Q: A lysine sits on one strand of this site, among hydrophobic residues and loops. What protein is it in, and what is the binder?

A: The target is NirD, the small subunit of a nitrite reductase from Zooshikellaceae, and the binder is a nanobody. All structures and binding outcomes here are computer predictions, not measurements.

Q: Here are the sequences, each numbered sequentially, without an antibody numbering scheme.

Target: MNLEQTTHLIELKVASILLEDDQQAWEKVCDLSDIPPDSGICIFYQNQQIALFNISVVNKVYAVSNYDPIGKANVMSRGIIGSVGESLVVASPLFKHHFNLITGECIEEPGVYLKTYDVRTTKNKVEIRENNK

Starting nanobody: EVQLVESGGGLVQAGGSLRLSCAASGFISSSANMYWYRQAPGKEREWVAAITSDGSAYYADSVKGRFTISRDNSKNTVYLQMNSLKPEDTAVYYCNVLYFGPGLKEYDYWGQGTQVTVSS

Modelled complex:
């Protein structure tokens, strides 16, 4: 097998891995410019209300359920972004419970979770999908 | 340091109305959420209402339809209009402001409270 054949085989393996990731369907839900820095918006995704947060200090968008499971209302997009210790959090606008933006776990009530979603950004396109857990 | 000063409390007959005000001394982020809580004697402090920076308002079930929270960002002030007051509304009412500033540091300010007493 010559170098050209080996390079092509590696490219095919990388393409196969990327195709498997693409089979976990990504859906565009908004433009990045639709999300004010350090603020949240609510969008609909497959009949779910999703809170999207554009966090400027880490240049990343996070997606969690808009439903506050403690406050029992769809309000999380109106929450405030911050940190507790080393954890990046959103504080619910109702009872100020802090939810970890990566894991979804409530800091004050361990074992209570917001549902989280995978997010990717490509230029001005924001896409989400279910994380398959 | 920010100080919150509540005013407008007092004694009122059942069925009456009061308007509470809470003014902040100092600078408050425009992204702040503002709250009213209350605490009756011998009871835990309970949430009454919240208003977000975009003006969305939320209420405890016990006060829905009777109380209205509002804010005036130009004055750094939050209000609670309380109508159809009941003896069960008797409590010290606390203003609260929450925001995250530079470095994602949490600022959670509380007022000293204003007494509301509703006589039957």
């Amino acid at each position: 097998m010559n170098l050209e054949q080996t390079t092509h085989l590696i490219e095919l393996k990388v393409a196969s891995i990327l195709l498997e990731d693409d089979q976990q369907a990504w859906e565009k839900v908004c433009d990045l410019s639709d999300i004010p820095p350090d603020s949240g918006i609510c969008i609909f995704y497959q009949n779910q209300q999703i809170a999207l947060f554009n966090i400027s200090v880490v240049n990343k968008v996070y997606a969690v359920s808009n439903y506050d499971p403690i406050g029992k209302a769809n309000v999380m997009s109106r929450g405030i972004i911050g940190s507790v210790g080393e954890s990046l959090v959103v504080a619910s606008p109702l009872f100020k419970h802090h939810f970890n933006l990566i894991t979804g776990e409530c800091i004050e009530e361990p074992g209570v979770y917001l549902k989280t979603y995978d997010v990717r950004t490509t230029k001005n396109k924001v896409e989400i999908r279910e994380n398959n857990k | 340091e920010v100080q919150l000063v509540e005013s407008g409390g007092g004694l009122v007959q059942a069925g009456g109305s009061l308007r509470l005000s809470c003014a902040a001394s100092g600078f408050i982020s425009s992204s702040a959420n503002m709250y009213w809580y209350r605490q009756a004697p011998g009871k835990e402090r309970e949430w009454v209402a919240a208003i977000t920076s975009d003006g969305s308002a939320y209420y405890a079930d016990s006060v829905k339809g009777r109380f209205t929270i509002s804010r005036d960002n130009s004055k750094n002030t939050v209000y609670l209009q309380m109508n159809s007051l009941k003896p069960e509304d008797t409590a010290v009412y606390y203003c609260n402001v929450l925001y995250f500033g530079p470095g994602l540091k949490e600022y959670d300010y509380w007022g000293q409270g204003t007494q509301v007493t509703v006589s039957s």

What does F100N in the nanobody's CDR3 do?

A: Predicted affinity is higher, and this becomes the working design. The starting nanobody has no reliable placement, whereas N100 rests against the target's I80 and hydrogen-bonds to the backbone of I81. An amide can pair with exposed backbone as a phenyl ring cannot, which may explain the gain.

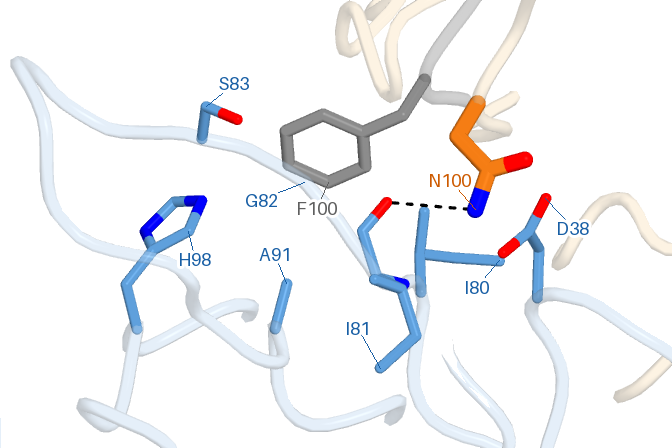
F100N near the target's I80 and I81, with the old side chain gray, the new one orange and target residues blue. In every panel, a dashed line is a polar contact in that particular model; some don't hold up in repeat predictions, and the text doesn't count them.

Q: What about T52S in CDR2 with G103Q in CDR3?

A: The pair is predicted to diminish binding and is dropped. T52 lies against the target's R78, and G103 only grazes its S83; the variant has no dependable pose. Either the lost methyl group or the lost glycine flexibility could be responsible.

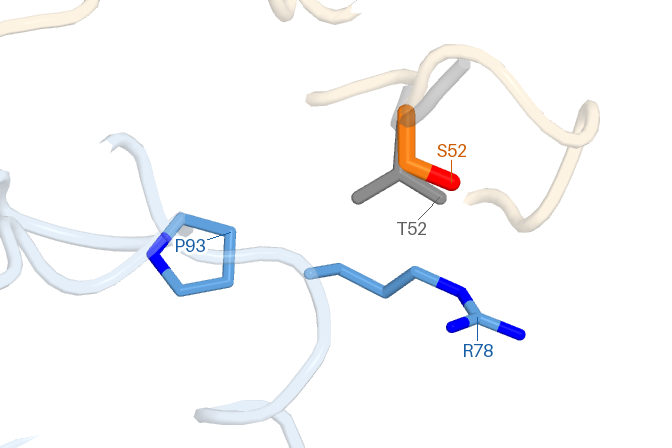
T52S overlaid on the earlier pose, beside the target's R78 and P93.

Q: And L98F with L104E, both in CDR3?

A: Predicted affinity is much lower, so neither is kept. L98 packs against the target's I80 and K96, and L104 against its D38, V57, I81 and G82. The variant cannot be placed reliably. A carboxylate among hydrophobic residues and beside an aspartate is a plausible cause, though this round does not separate the changes.

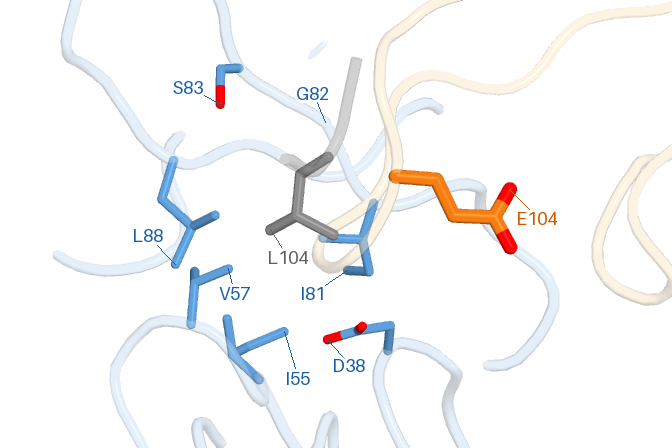
L104E overlaid on the earlier pose, near the target's D38, V57 and I81.

Q: How does Y58S in CDR2 fare with L104F?

A: The calculation strongly disfavors them, and the working design stands. With no clear pose, the explanation is tentative: serine removes the ring that covers the target's V75 and L94, while phenylalanine may fit poorly in leucine's place near its V57 and I81.

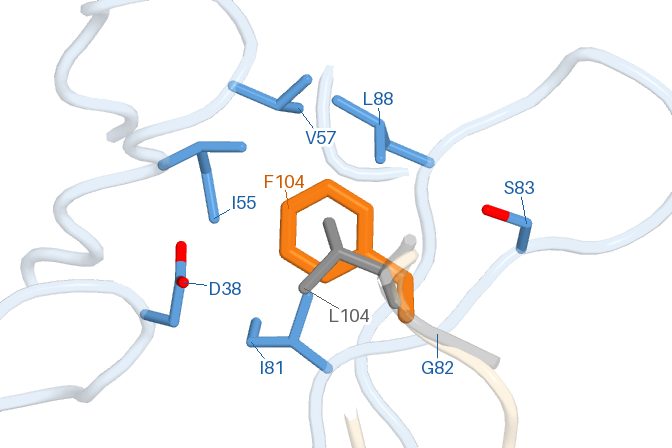
L104F near the target's V57, I81 and G82.

Q: What happens with E106K in CDR3?

A: It is expected to reduce affinity sharply and is discarded. E106 packs against the target's H98 and hydrogen-bonds to it, and the lysine variant has no trustworthy placement. A positive charge near the target's K96 may be unwelcome.

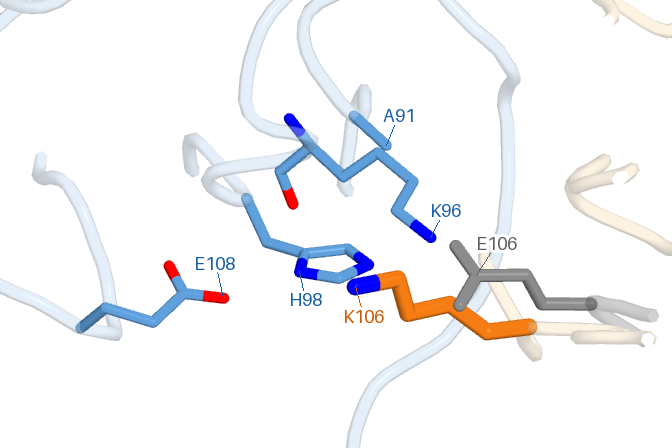
E106K overlaid on the earlier pose, near the target's K96 and H98.

Q: Suppose T52S is paired with N100W?

A: Predicted affinity falls steeply, and both are set aside. No convincing pose remains. Serine trims the contact with the target's R78, and tryptophan replaces the amide bonded to its I81 backbone with a bulky ring. Their shares of the loss are unknown.

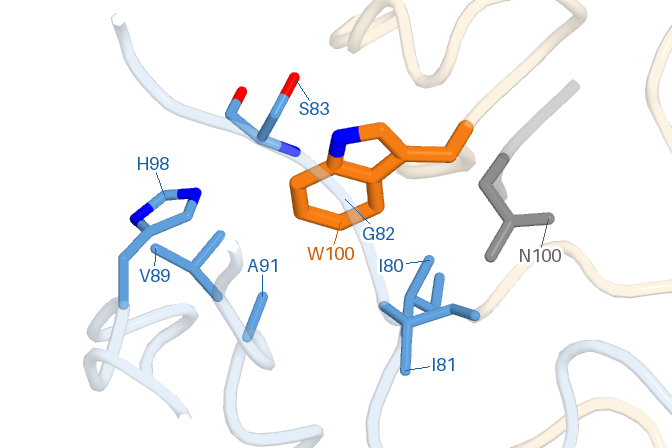
N100W near the target's I80, I81 and G82.

Q: What do L98W and E106T do together?

A: Predicted affinity is about the same, so the working design stays. W98 keeps leucine's contacts with the target's I80 and K96 and adds A91, S92 and P93. T106, however, gives up the target's H98 and merely brushes I80 and I81. The binder's N33 and L104 also lose packing on I80 and G82, respectively. Gains and losses may cancel.

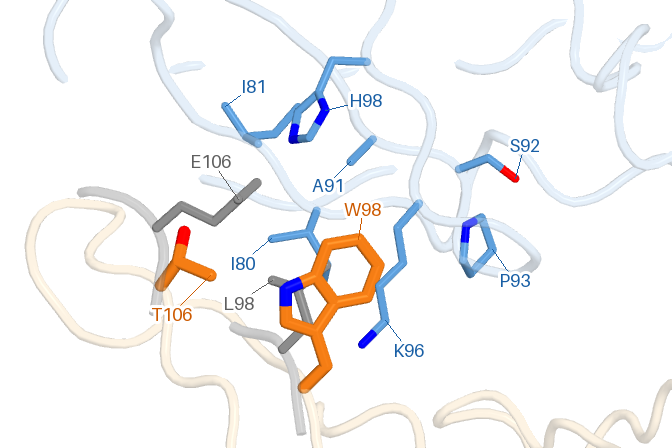
L98W and E106T near the target's I80, P93, K96 and H98.

Q: And N100K with D108P in CDR3?

A: They are predicted to diminish binding greatly and are not adopted. The variant has no reliable pose. Lysine replaces the amide that bonds to the target's I81, while proline removes D108's salt bridge to its K96 and constrains the loop. Either could be costly.

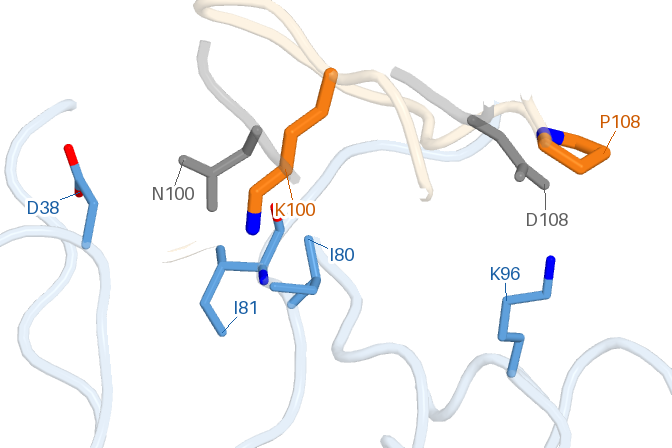
N100K and D108P overlaid on the earlier pose, near the target's I80, I81 and K96.

Q: What about N33D in CDR1?

A: This change is heavily disfavored by the calculation and left behind. N33 hydrogen-bonds to the backbone of the target's R78 and touches I80; with aspartate, the placement becomes uncertain. Aspartate has a similar shape but cannot donate a hydrogen bond, which may matter more than attraction to the arginine.

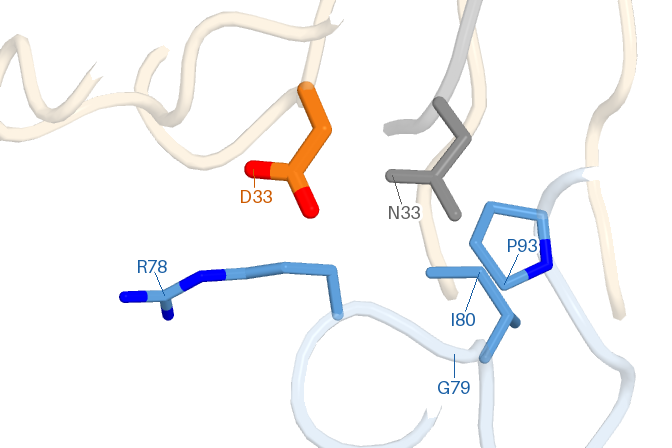
N33D near the target's R78 and I80.

Q: How does L104D fare alone?

A: Predicted affinity is far lower, and leucine stays. The variant lacks a dependable pose. This single change suggests that an acid is a poor substitute for hydrophobic packing on the target's V57 and I81, especially with its D38 nearby.

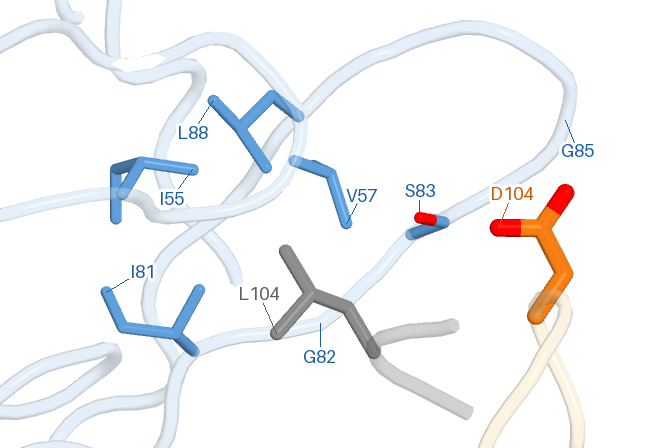
L104D overlaid on the earlier pose, near the target's V57, I81 and G82.

Q: And L98G?

A: A large reduction in affinity is expected, so it is rejected. Glycine leaves no side chain to cover the target's I80 and K96, and no clear pose emerges. Lost packing and a looser backbone may both contribute.

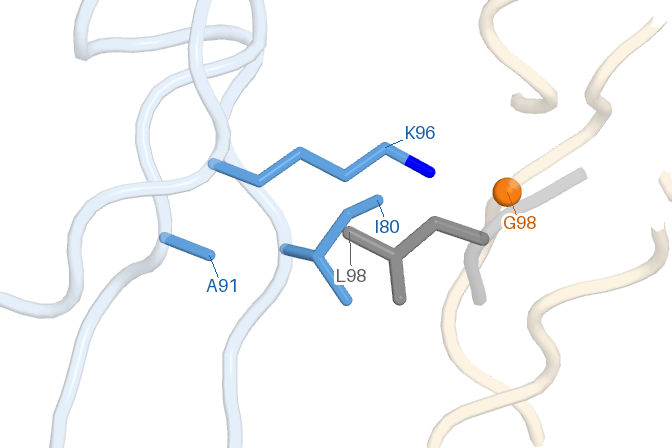
L98G near the target's I80, A91 and K96.

Q: What does N100D do?

A: The calculation disfavors it by a wide margin, and asparagine remains. The variant cannot be placed with confidence. Where the amide bonds to the target's I81 backbone, aspartate probably lacks a needed donor and brings its charge close to the target's D38.

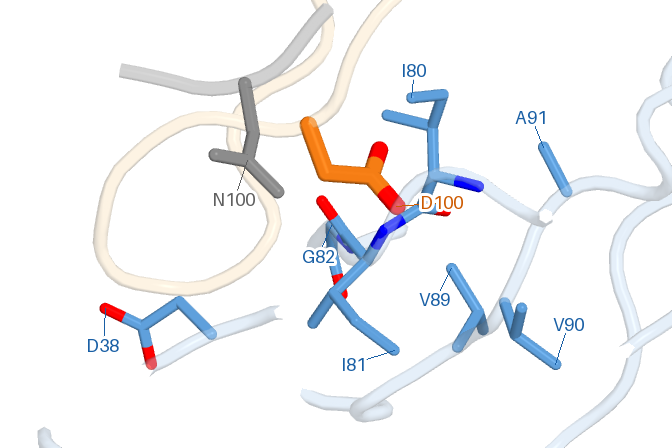
N100D overlaid on the earlier pose, near the target's D38, I80 and I81.

Q: And N96D in CDR3?

A: It is predicted to boost binding greatly and joins the working design. The binder's N96 hydrogen-bonds to the target's K96, and D96 turns that into a salt bridge. The charge pairing apparently outweighs two losses: the binder's W47 no longer packs on the target's L94, and N100 loses its bond to I81.

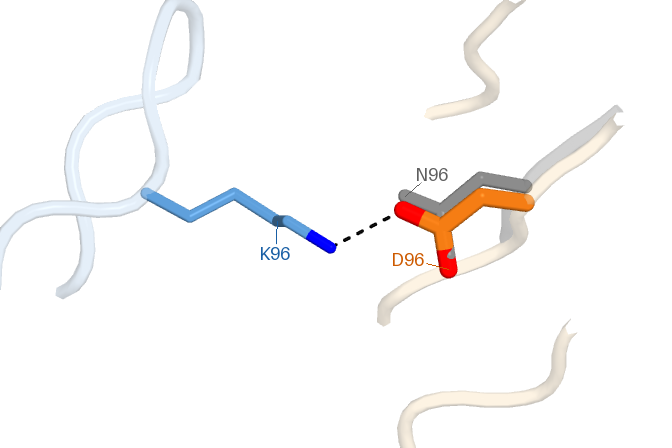
N96D beside the target's K96.

Q: What about Y35K in CDR1 with Y99E in CDR3?

A: Predicted affinity is much lower, and neither is retained. Y35 packs on the target's P93 and K96 and hydrogen-bonds to the P93 backbone. K35 keeps the packing and adds L94, but loses the bond and sets one lysine near another. Position 99 only skims the target's I80 either way. That makes Y35K the likelier cause, though unproven, and new packing by the binder's A50, Y58 and D108 does not compensate.

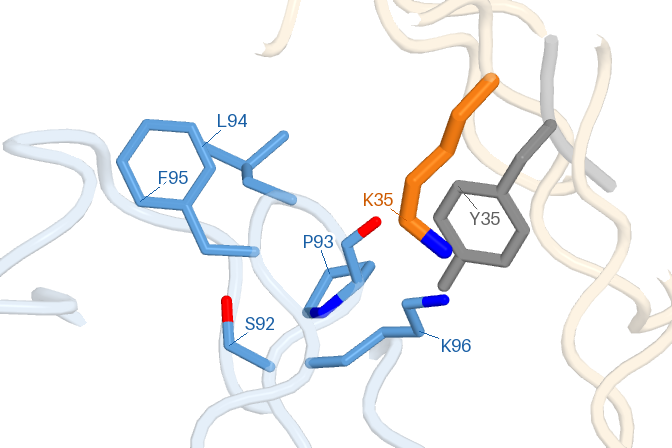
Y35K near the target's P93, L94 and K96.

Q: How do T52E and L98E fare?

A: They are expected to reduce affinity severely and are dropped. Glutamates might seem to suit the target's R78 and K96, yet no reliable pose results. T52 and L98 meet those residues through packing, so the loss of nonpolar surface at either position may be the problem.

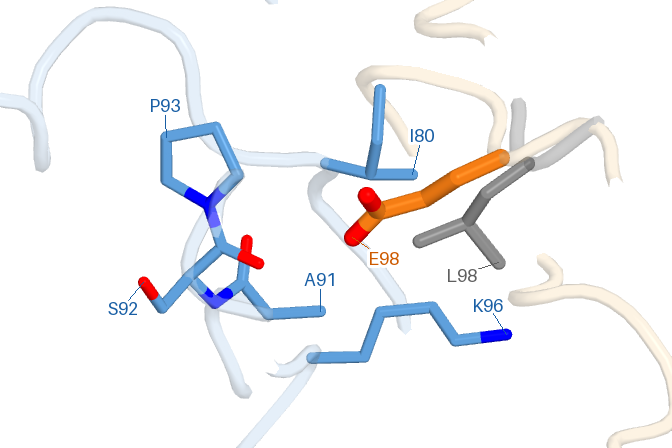
L98E overlaid on the earlier pose, near the target's I80, A91 and K96.

Q: And L98F with L104I?

A: Together they are expected to enhance affinity, and both enter the working design. F98 adds the target's A91 to the contacts with I80 and K96, while I104 keeps all of leucine's partners. The binder's N100 regains its bond to I81, though its D54 loses a salt bridge to the target's R78. Snugger packing may explain the gain, but neither change can be credited alone.

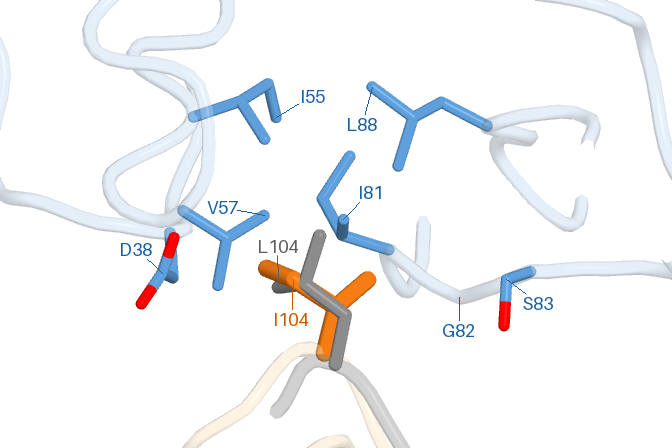
L104I near the target's D38, V57, I81 and G82.

Q: What does F98R do?

A: It is predicted to diminish binding substantially, so phenylalanine stays. Arginine abandons the target's I80 and A91 and brings a positive charge close to K96, where repulsion is likely. The binder's Y35 also loses contact with K96, and its W47 loses a backbone bond to L94, although E106 gains packing on I80.

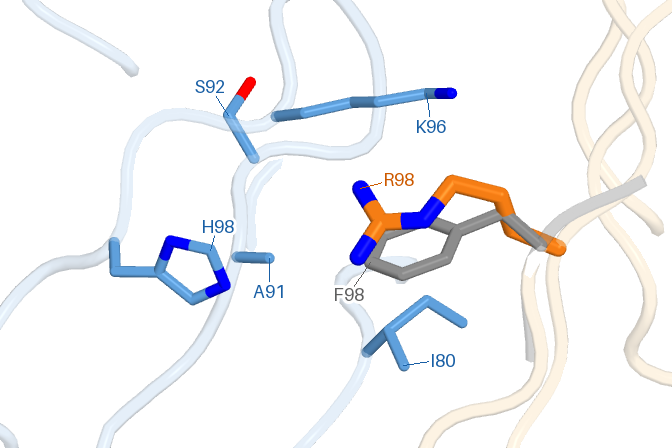
F98R near the target's I80, A91 and K96.

Q: Which design comes out best overall?

A: The one carrying N96D, L98F, F100N and L104I. Its predicted affinity is far higher than at the start, and its interface is modelled with confidence.

Final nanobody: EVQLVESGGGLVQAGGSLRLSCAASGFISSSANMYWYRQAPGKEREWVAAITSDGSAYYADSVKGRFTISRDNSKNTVYLQMNSLKPEDTAVYYCDVFYNGPGIKEYDYWGQGTQVTVSS

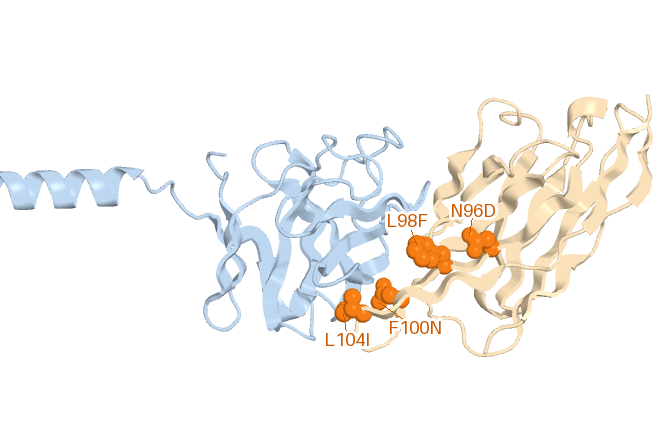
The final complex, with the target pale blue, the binder pale orange and side chains that differ from the start shown as orange spheres.

Q: What does this target want from a binder?

A: The predictions favor acids facing the target's K96, supplied by the binder's D96 and D108, with E106 bonding to the neighboring H98. They favor hydrophobic side chains at binder positions 98 and 104: phenylalanine over the target's I80 and A91, and isoleucine or leucine against its V57 and I81. Neutral amides suit binder positions 33 and 100, where they bond to target backbone.

Around that core, the binder's Y35 and framework W47 bond to the backbone of the target's P93 and L94, Y58 covers V75 and L94, and T52 and D54 rest on R78, though none of these is tested alone.

The calculation argues against positive charge near the target's K96, against removing the side chain at binder position 98, and against acids at binder positions 33, 100 and 104. Negative charge is favored where it has a suitable partner, and disfavored where it displaces hydrophobic packing or an amide bonded to backbone.